Target, a DUF4325 domain-containing protein from Gammaproteobacteria: MNIIYHELPSGDLASRNLAIPQRQKIEEAISSQESVIEIDLRSVSSISESYADELFGVLVKTYGQETVLSHMKLVNADDFILHSIASVIKRRSQEFRACA

Starting nanobody, numbered sequentially along its chain: QVQLQESGGGLEQPGGSLRLSCATSGVISDIIMTGWYRQAPGKQRELVATFILGGLEVYADFVEGRFTISRDNAKNTVYLQMNGLRPEDTAVYYCHALRYLQGTGGNESYWGQGTQVTVSS

Computed backbone of the complex, before any changes:
């Protein structure tokens, strides 16, 4: 099991387009080998729903909740950022199941 | 709604270990976070560790690999294994759960009563 460290950009993360490169880095860790990515949110001041959805929601839709959650850890995130991320993942998981 | 029952606090020596337990009951199907916060005298409450959707582990920086969060789904219980305890870990440890609110997409926090952890030399 290999641990890969990745720090998210600083500030207010709002642009879905800017989330795509970050999601792709997480995606590489999930899909290319048996590894866990440690995502550091120490510099994140806020995260929009669209950014969080691109970063985590798209991964859940693509790989399923269990796969995504077992391959990552979060560190240094503020409470409201964690709450937003958890809610996005829950909503996407429900939408994924409903479309099946 | 959601009820949280903590146990496992106590007095330990530096370098010692404790295991905290938090049992959840009530409307648990929509719980999306369950974990631990702590509050030391004169300080603000701070995250220690939590699970997102029972699988994504989240830790505070100060944990430094000393604490491990785990779960037993059959008992609806989350544990915090605390090793390498230090005097600065002295605090009241609170169980926290976050409930997803169907319909609105919002969320709501629930808190336990707290369990005292004291580490003294």
């Amino acid at each position: 099991m290999n641990i890969i460290y990745h720090e998210l950009p600083s500030g207010d993360l709002a642009s879905r387009n800017l989330a795509i490169p970050q999601r792709q880095k997480i995606e590489e860790a999930i899909s290319s080998q048996e590894s866990v990515i440690e995502i550091d949110l120490r510099s994140v001041s806020s995260i929009s729903e669209s950014y969080a959805d691109e970063l985590f929601g798209v991964l859940v839709k693509t790989y399923g909740q269990e796969t995504v959650l077992s391959h990552m850890k979060l560190v240094n995130a503020d409470d409201f950022i964690l709450h937003s991320i958890a809610s996005v993942i829950k909503r996407r998981s429900q939408e994924f199941r409903a479309c099946a | 709604q959601v009820q949280l029952q903590e146990s496992g606090g106590g007095l330990e020596q530096p370098g010692g270990s404790l295991r905290l337990s938090c049992a959840t009951s009530g409307v648990i199907s929509d719980i999306i976070m369950t974990g631990w916060y702590r509050q030391a005298p004169g300080k603000q409450r701070e995250l220690v560790a939590t699970f997102i959707l029972g699988g994504l582990e989240v830790y505070a920086d100060f944990v430094e690999g000393r604490f491990t969060i785990s779960r037993d789904n059959a008992k609806n219980t989350v544990y915090l294994q605390m090793n390498g305890l230090r005097p600065e870990d002295t605090a009241v440890y609170y169980c926290h759960a976050l409930r997803y609110l169907q319909g609105t997409g919002g969320n709501e926090s629930y808190w336990g009563q707290g369990t005292q952890v004291t580490v003294s030399s």

All structures and binding effects described here come from computational prediction, not from laboratory measurement.

## Mutant 1: Y100W, T104S

In the binder's CDR3, Y100 rests on target S87 and K90, while T104 makes no stable contact. What happens to binding with Y100W and T104S?

Prediction: binding increases, and this becomes the working design. W100 additionally reaches target R91 and Q94, while binder Q102 loses its hydrogen bond to Q94. Neither substitution can be credited alone.

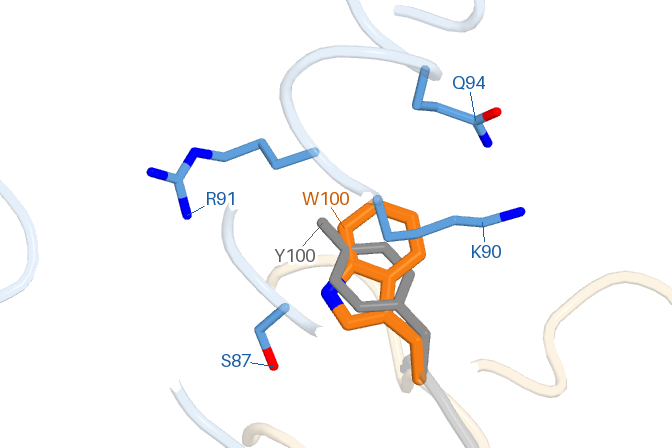
Y100W, with the old side chain gray, the new one orange, and target S87, K90, R91 and Q94 blue. These views use one predicted model apiece and draw its polar contacts as dashes; the text goes by what most predictions agree on, which may be fewer bonds.

## Mutant 2: L53V, Y59M

In CDR2, L53 touches target Q65, I89 and K90, and Y59 forms backbone hydrogen bonds with target L74 and N76. Gain, loss or no change from L53V with Y59M?

Prediction: loss. The shorter valine no longer reaches Q65, and M59 lacks the bond to N76. Either could be responsible.

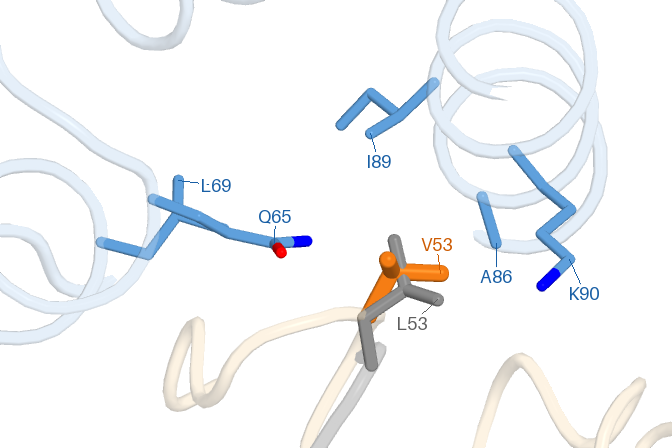
L53V beside target Q65, I89 and K90.

## Mutant 3: L53N, W100Q

Binder L53 meets target Q65, I89 and K90, while W100 lies along the target helix from S87 to Q94. How do L53N and W100Q affect binding?

Prediction: essentially unaltered binding, so the working design stays. N53 hydrogen-bonds with target Q65 and the A86 backbone, and Q100 bonds to S87 in place of binder N107. Polar contacts may offset the lost packing.

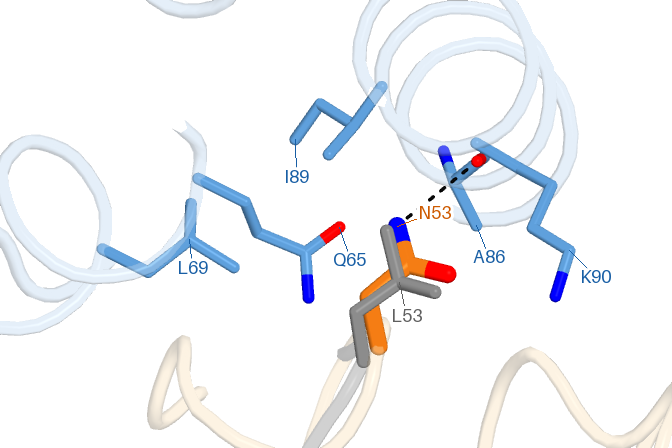
L53N beside target Q65, A86, I89 and K90.

## Mutant 4: L56S, E57K

In CDR2, L56 nestles among target L69, M72, K73 and L74. E57 forms a salt bridge with K73 and a backbone bond with L74. What happens with L56S and E57K?

Prediction: binding decreases sharply, and no reliable complex emerges. Serine gives up hydrophobic bulk and lysine sets like charges together, so either may be at fault.

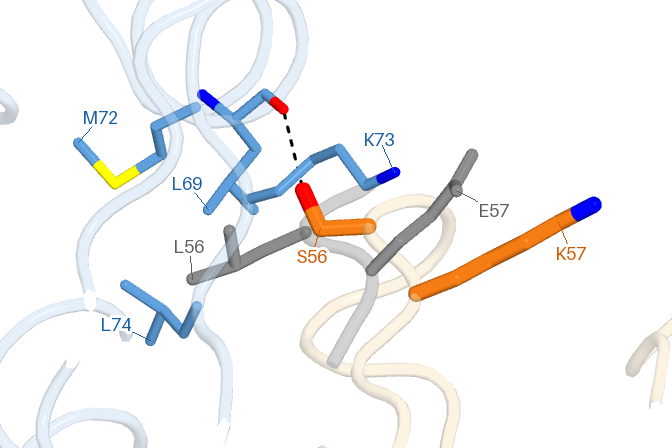
L56S and E57K with target L69, M72, K73 and L74.

## Mutant 5: L56F

Gain, loss or no change from L56F alone, where the binder's leucine sits against target L69, M72, K73 and L74?

Prediction: a large loss, with the binder's placement uncertain. Phenylalanine is also hydrophobic, which suggests that this site selects for size and shape too.

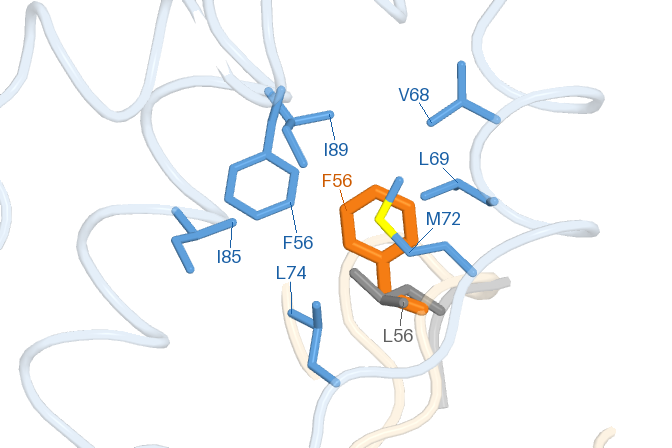
Binder L56F among target L69, M72, L74, I85 and I89.

## Mutant 6: W100M

Binder W100 covers target S87, K90, R91 and Q94. What does W100M mean for binding?

Prediction: about the same binding, and W100 stays. Methionine touches only S87 and K90, so the ring's extra reach seems dispensable.

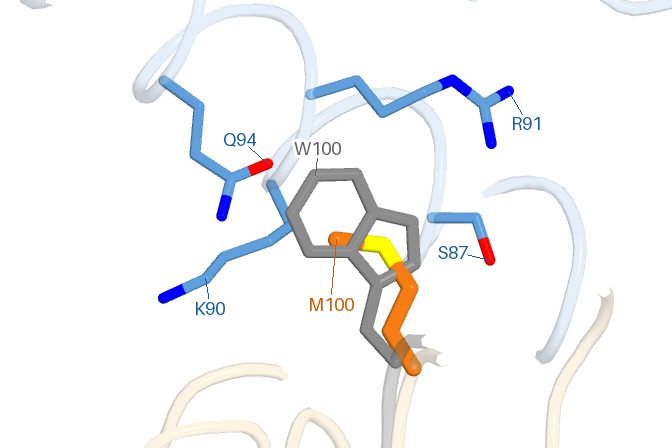
W100M with target S87, K90, R91 and Q94.

## Mutant 7: L98N

L98, in CDR3, leans against target H83. What happens when L98N is introduced?

Prediction: binding decreases. Asparagine only grazes H83, binder M33 loses target A86, and W100 loses target R91 and Q94. Leucine's nonpolar bulk probably both covers the histidine and steadies neighbouring contacts.

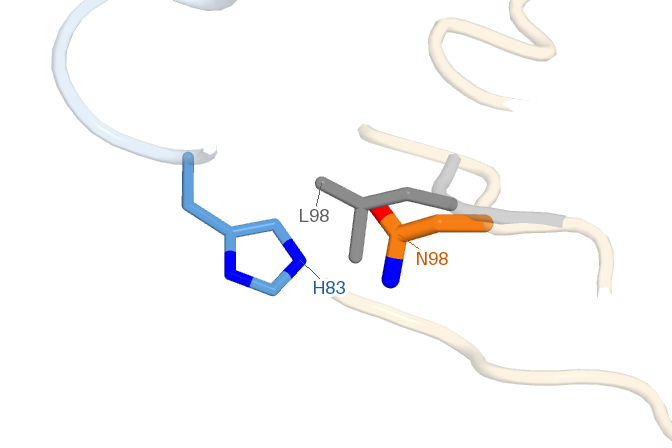
L98N beside target H83.

## Mutant 8: W100Q

Gain, loss or no change from W100Q alone, removing the binder's ring from target S87, K90, R91 and Q94?

Prediction: no appreciable change, and the working design stands. Q100 touches K90 and hydrogen-bonds to S87, which loses its bond to binder N107. Position 100 appears permissive, and comparison with mutant 3 suggests that L53N is roughly neutral too.

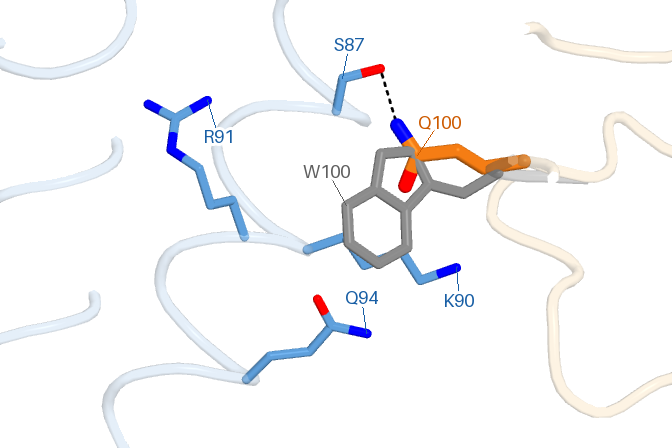
W100Q with target S87, K90, R91 and Q94.

## Mutant 9: G55I

G55, in CDR2, has no side chain and only brushes target L69. How does G55I affect binding?

Prediction: enhanced binding, and I55 joins the working design. It lies against target Q65, E66, L69 and S70, while binder L53 picks up L69. The branched side chain likely buries helix surface that glycine leaves open.

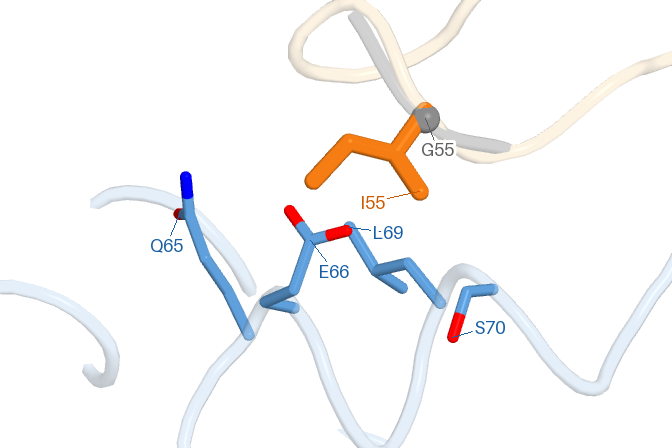
G55I with target Q65, E66, L69 and S70.

## Mutant 10: I32K, L98P

I32, in CDR1, contacts target A86 and K90, and binder L98 contacts target H83. What happens with I32K and L98P?

Prediction: binding decreases greatly, leaving no trustworthy bound arrangement. Lysine may repel K90, and proline may distort the base of CDR3. Their effects cannot be separated here.

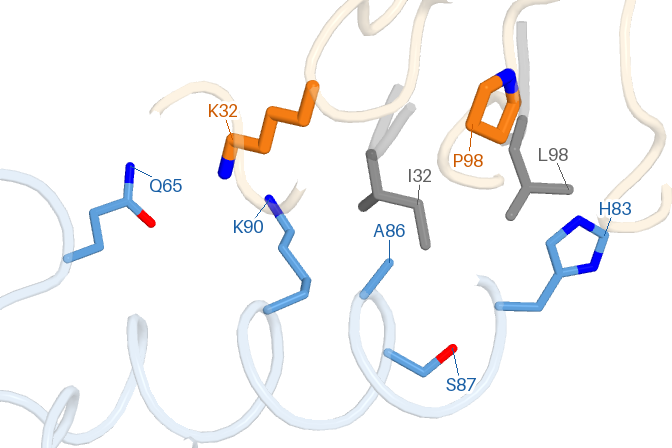
I32K and L98P laid onto the earlier design's pose, near target H83, A86 and K90.

## Mutant 11: I55R

Binder I55 spans target Q65, E66, L69 and S70. Gain, loss or no change from I55R?

Prediction: loss. Arginine keeps E66 and L69 and forms a salt bridge with E66, but gives up Q65 and S70. The charge pair apparently does not repay the loss of isoleucine's broader packing.

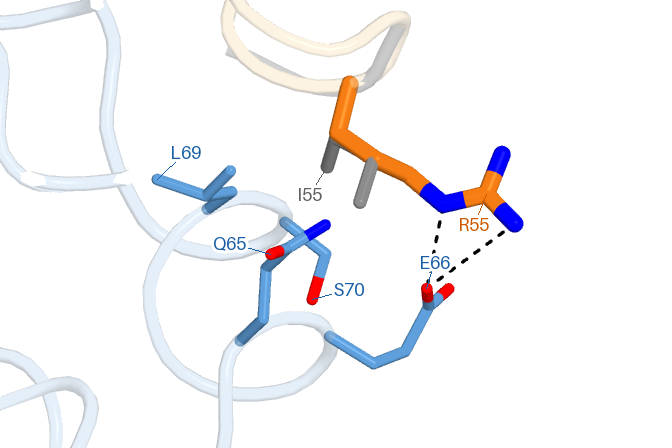
I55R with target Q65, E66, L69 and S70.

## Mutant 12: M33L

M33, in CDR1, touches target L82, H83 and A86. What is the consequence of M33L?

Prediction: enhanced binding, and L33 enters the working design. Leucine keeps L82 and A86 but drops H83, while binder T50 and I52 now meet L82. The more compact side chain may let its neighbours close around this target leucine.

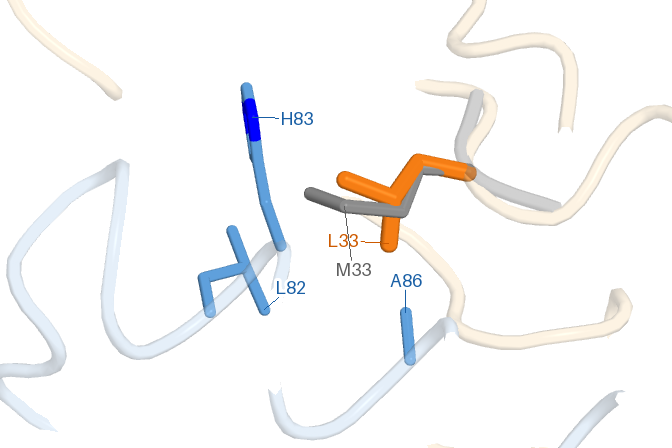
M33L with target L82, H83 and A86.

## Mutant 13: S29D

The backbone of S29, in CDR1, hydrogen-bonds to target K90. What happens to binding with S29D?

Prediction: binding stays about level, and S29 is retained. Aspartate makes no lasting target contact, despite carrying the opposite charge to K90. The original bond probably contributes little.

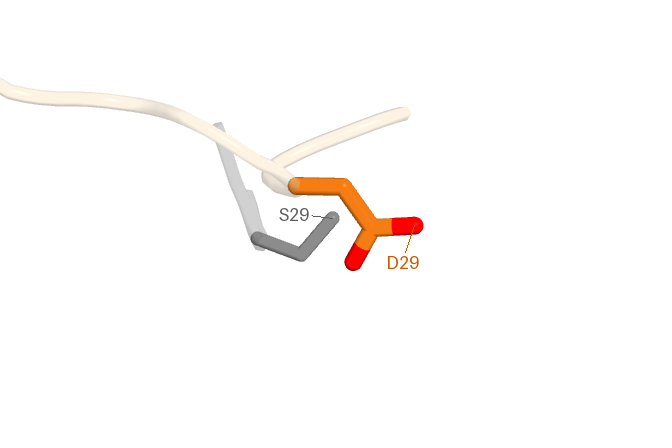
S29D, with no target residue close enough to be drawn.

## Mutant 14: L33M, I52L

Binder L33 and its CDR2 neighbour I52 both touch target L82 and A86. Gain, loss or no change from L33M with I52L?

Prediction: loss. M33 trades A86 for target H83, L52 adds target I85, and binder T50 loses L82. Undoing M33L plausibly accounts for some of the cost, leaving the effect of I52L unresolved.

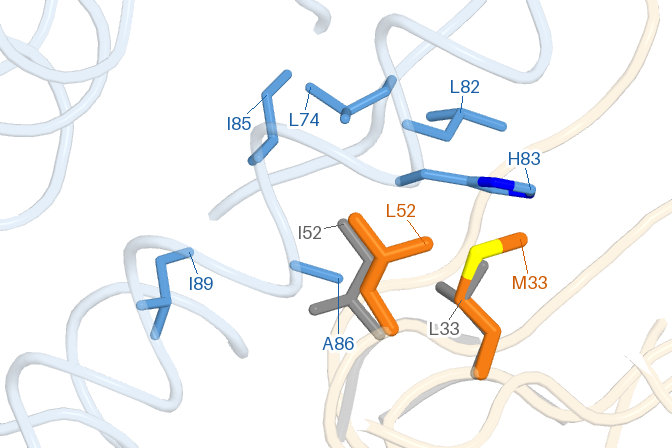
I52L and L33M with target L82, H83, I85 and A86.

## Mutant 15: I32E, L33Y

Binder I32 rests on target A86 and K90, and L33 on target L82 and A86. How do I32E and L33Y affect binding?

Prediction: greatly reduced binding, with no dependable placement of the binder. Glutamate may be costly to bury beside A86, and tyrosine may crowd L82, though neither is tested alone.

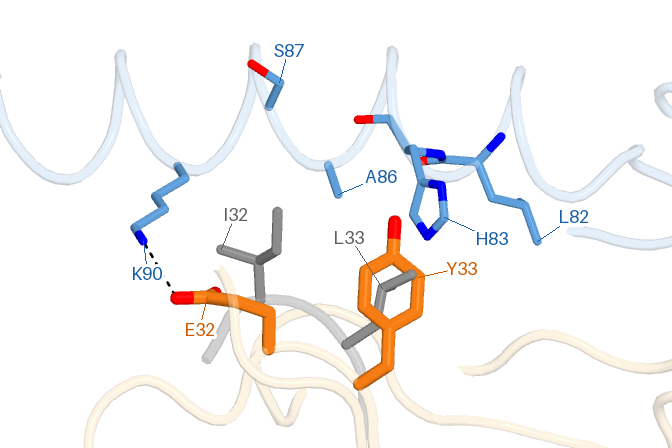
L33Y and I32E with target L82, H83, A86 and K90.

## Mutant 16: L56P

Binder L56 fits against target L69, M72, K73 and L74. What happens when L56P is introduced?

Prediction: binding decreases steeply, and the complex cannot be modelled with confidence. Proline lacks leucine's reach and may also bend the adjoining backbone that pairs with L74.

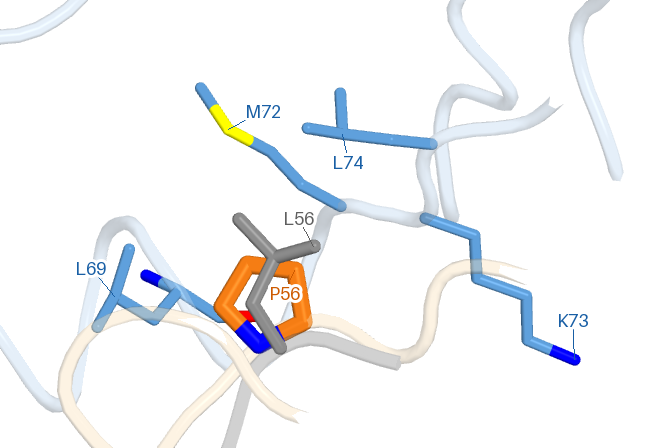
L56P laid onto the earlier design's pose, with target L69, M72, K73 and L74.

## Mutant 17: L33F, L56V

Binder L33 contacts target L82 and A86, while L56 contacts target L69, M72, K73 and L74. Gain, loss or no change from L33F with L56V?

Prediction: a large loss. The binder docks differently, with F33 on target Q65, E66 and L69, and V56 on target H83, A86 and K90. Extra bulk at 33, less reach at 56, or both may spoil the original fit.

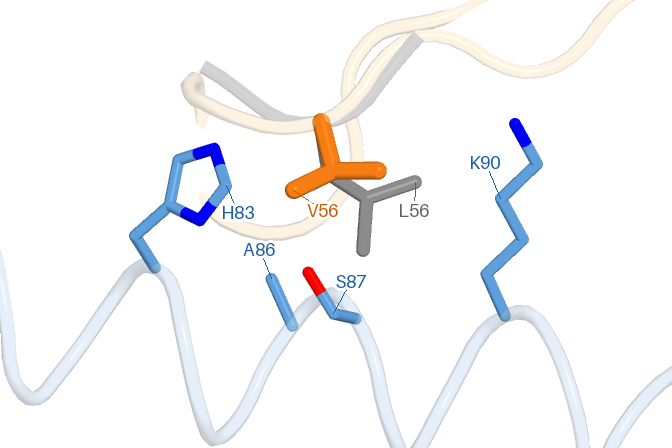
L56V with the old binder laid onto the new pose, near target H83, A86, S87 and K90.

## What the predictions favor

The best design carries M33L, G55I, Y100W and T104S, and is predicted to bind far better than the starting nanobody: QVQLQESGGGLEQPGGSLRLSCATSGVISDIILTGWYRQAPGKQRELVATFILGILEVYADFVEGRFTISRDNAKNTVYLQMNGLRPEDTAVYYCHALRWLQGSGGNESYWGQGTQVTVSS

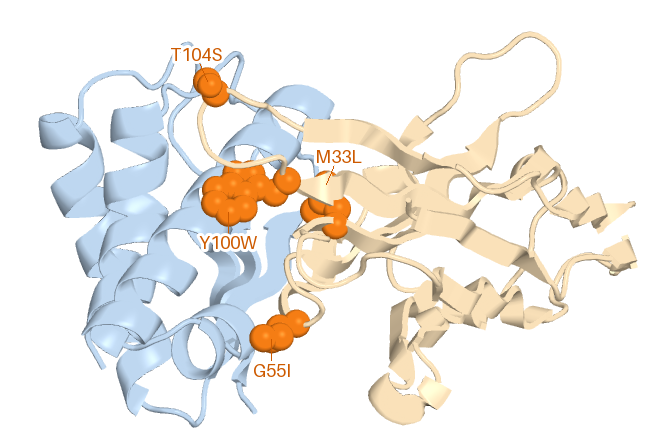
The final complex, with the target pale blue, the binder pale orange and side chains that differ from the start as orange spheres.

The predictions favor closely fitted aliphatic side chains. In CDR2, that means isoleucine at 55 against the target helix around L69, and leucine at 56, where every mutant that replaces it fares far worse. Beside them, binder E57 and Y59 pair with the backbone of target L74, and E57 offers a negative charge to target K73. On the other target helix, binder L33 suits L82 and A86, binder I32 covers A86 and K90, and binder L98 suits H83.

There is more freedom at binder positions 29 and 100, and 53 appears to accept asparagine. The predictions argue against an aromatic ring or proline at 56, arginine at 55 and asparagine at 98. Charges at 32, rings at 33, lysine at 57 and proline at 98 also look risky, although that evidence comes only from paired substitutions.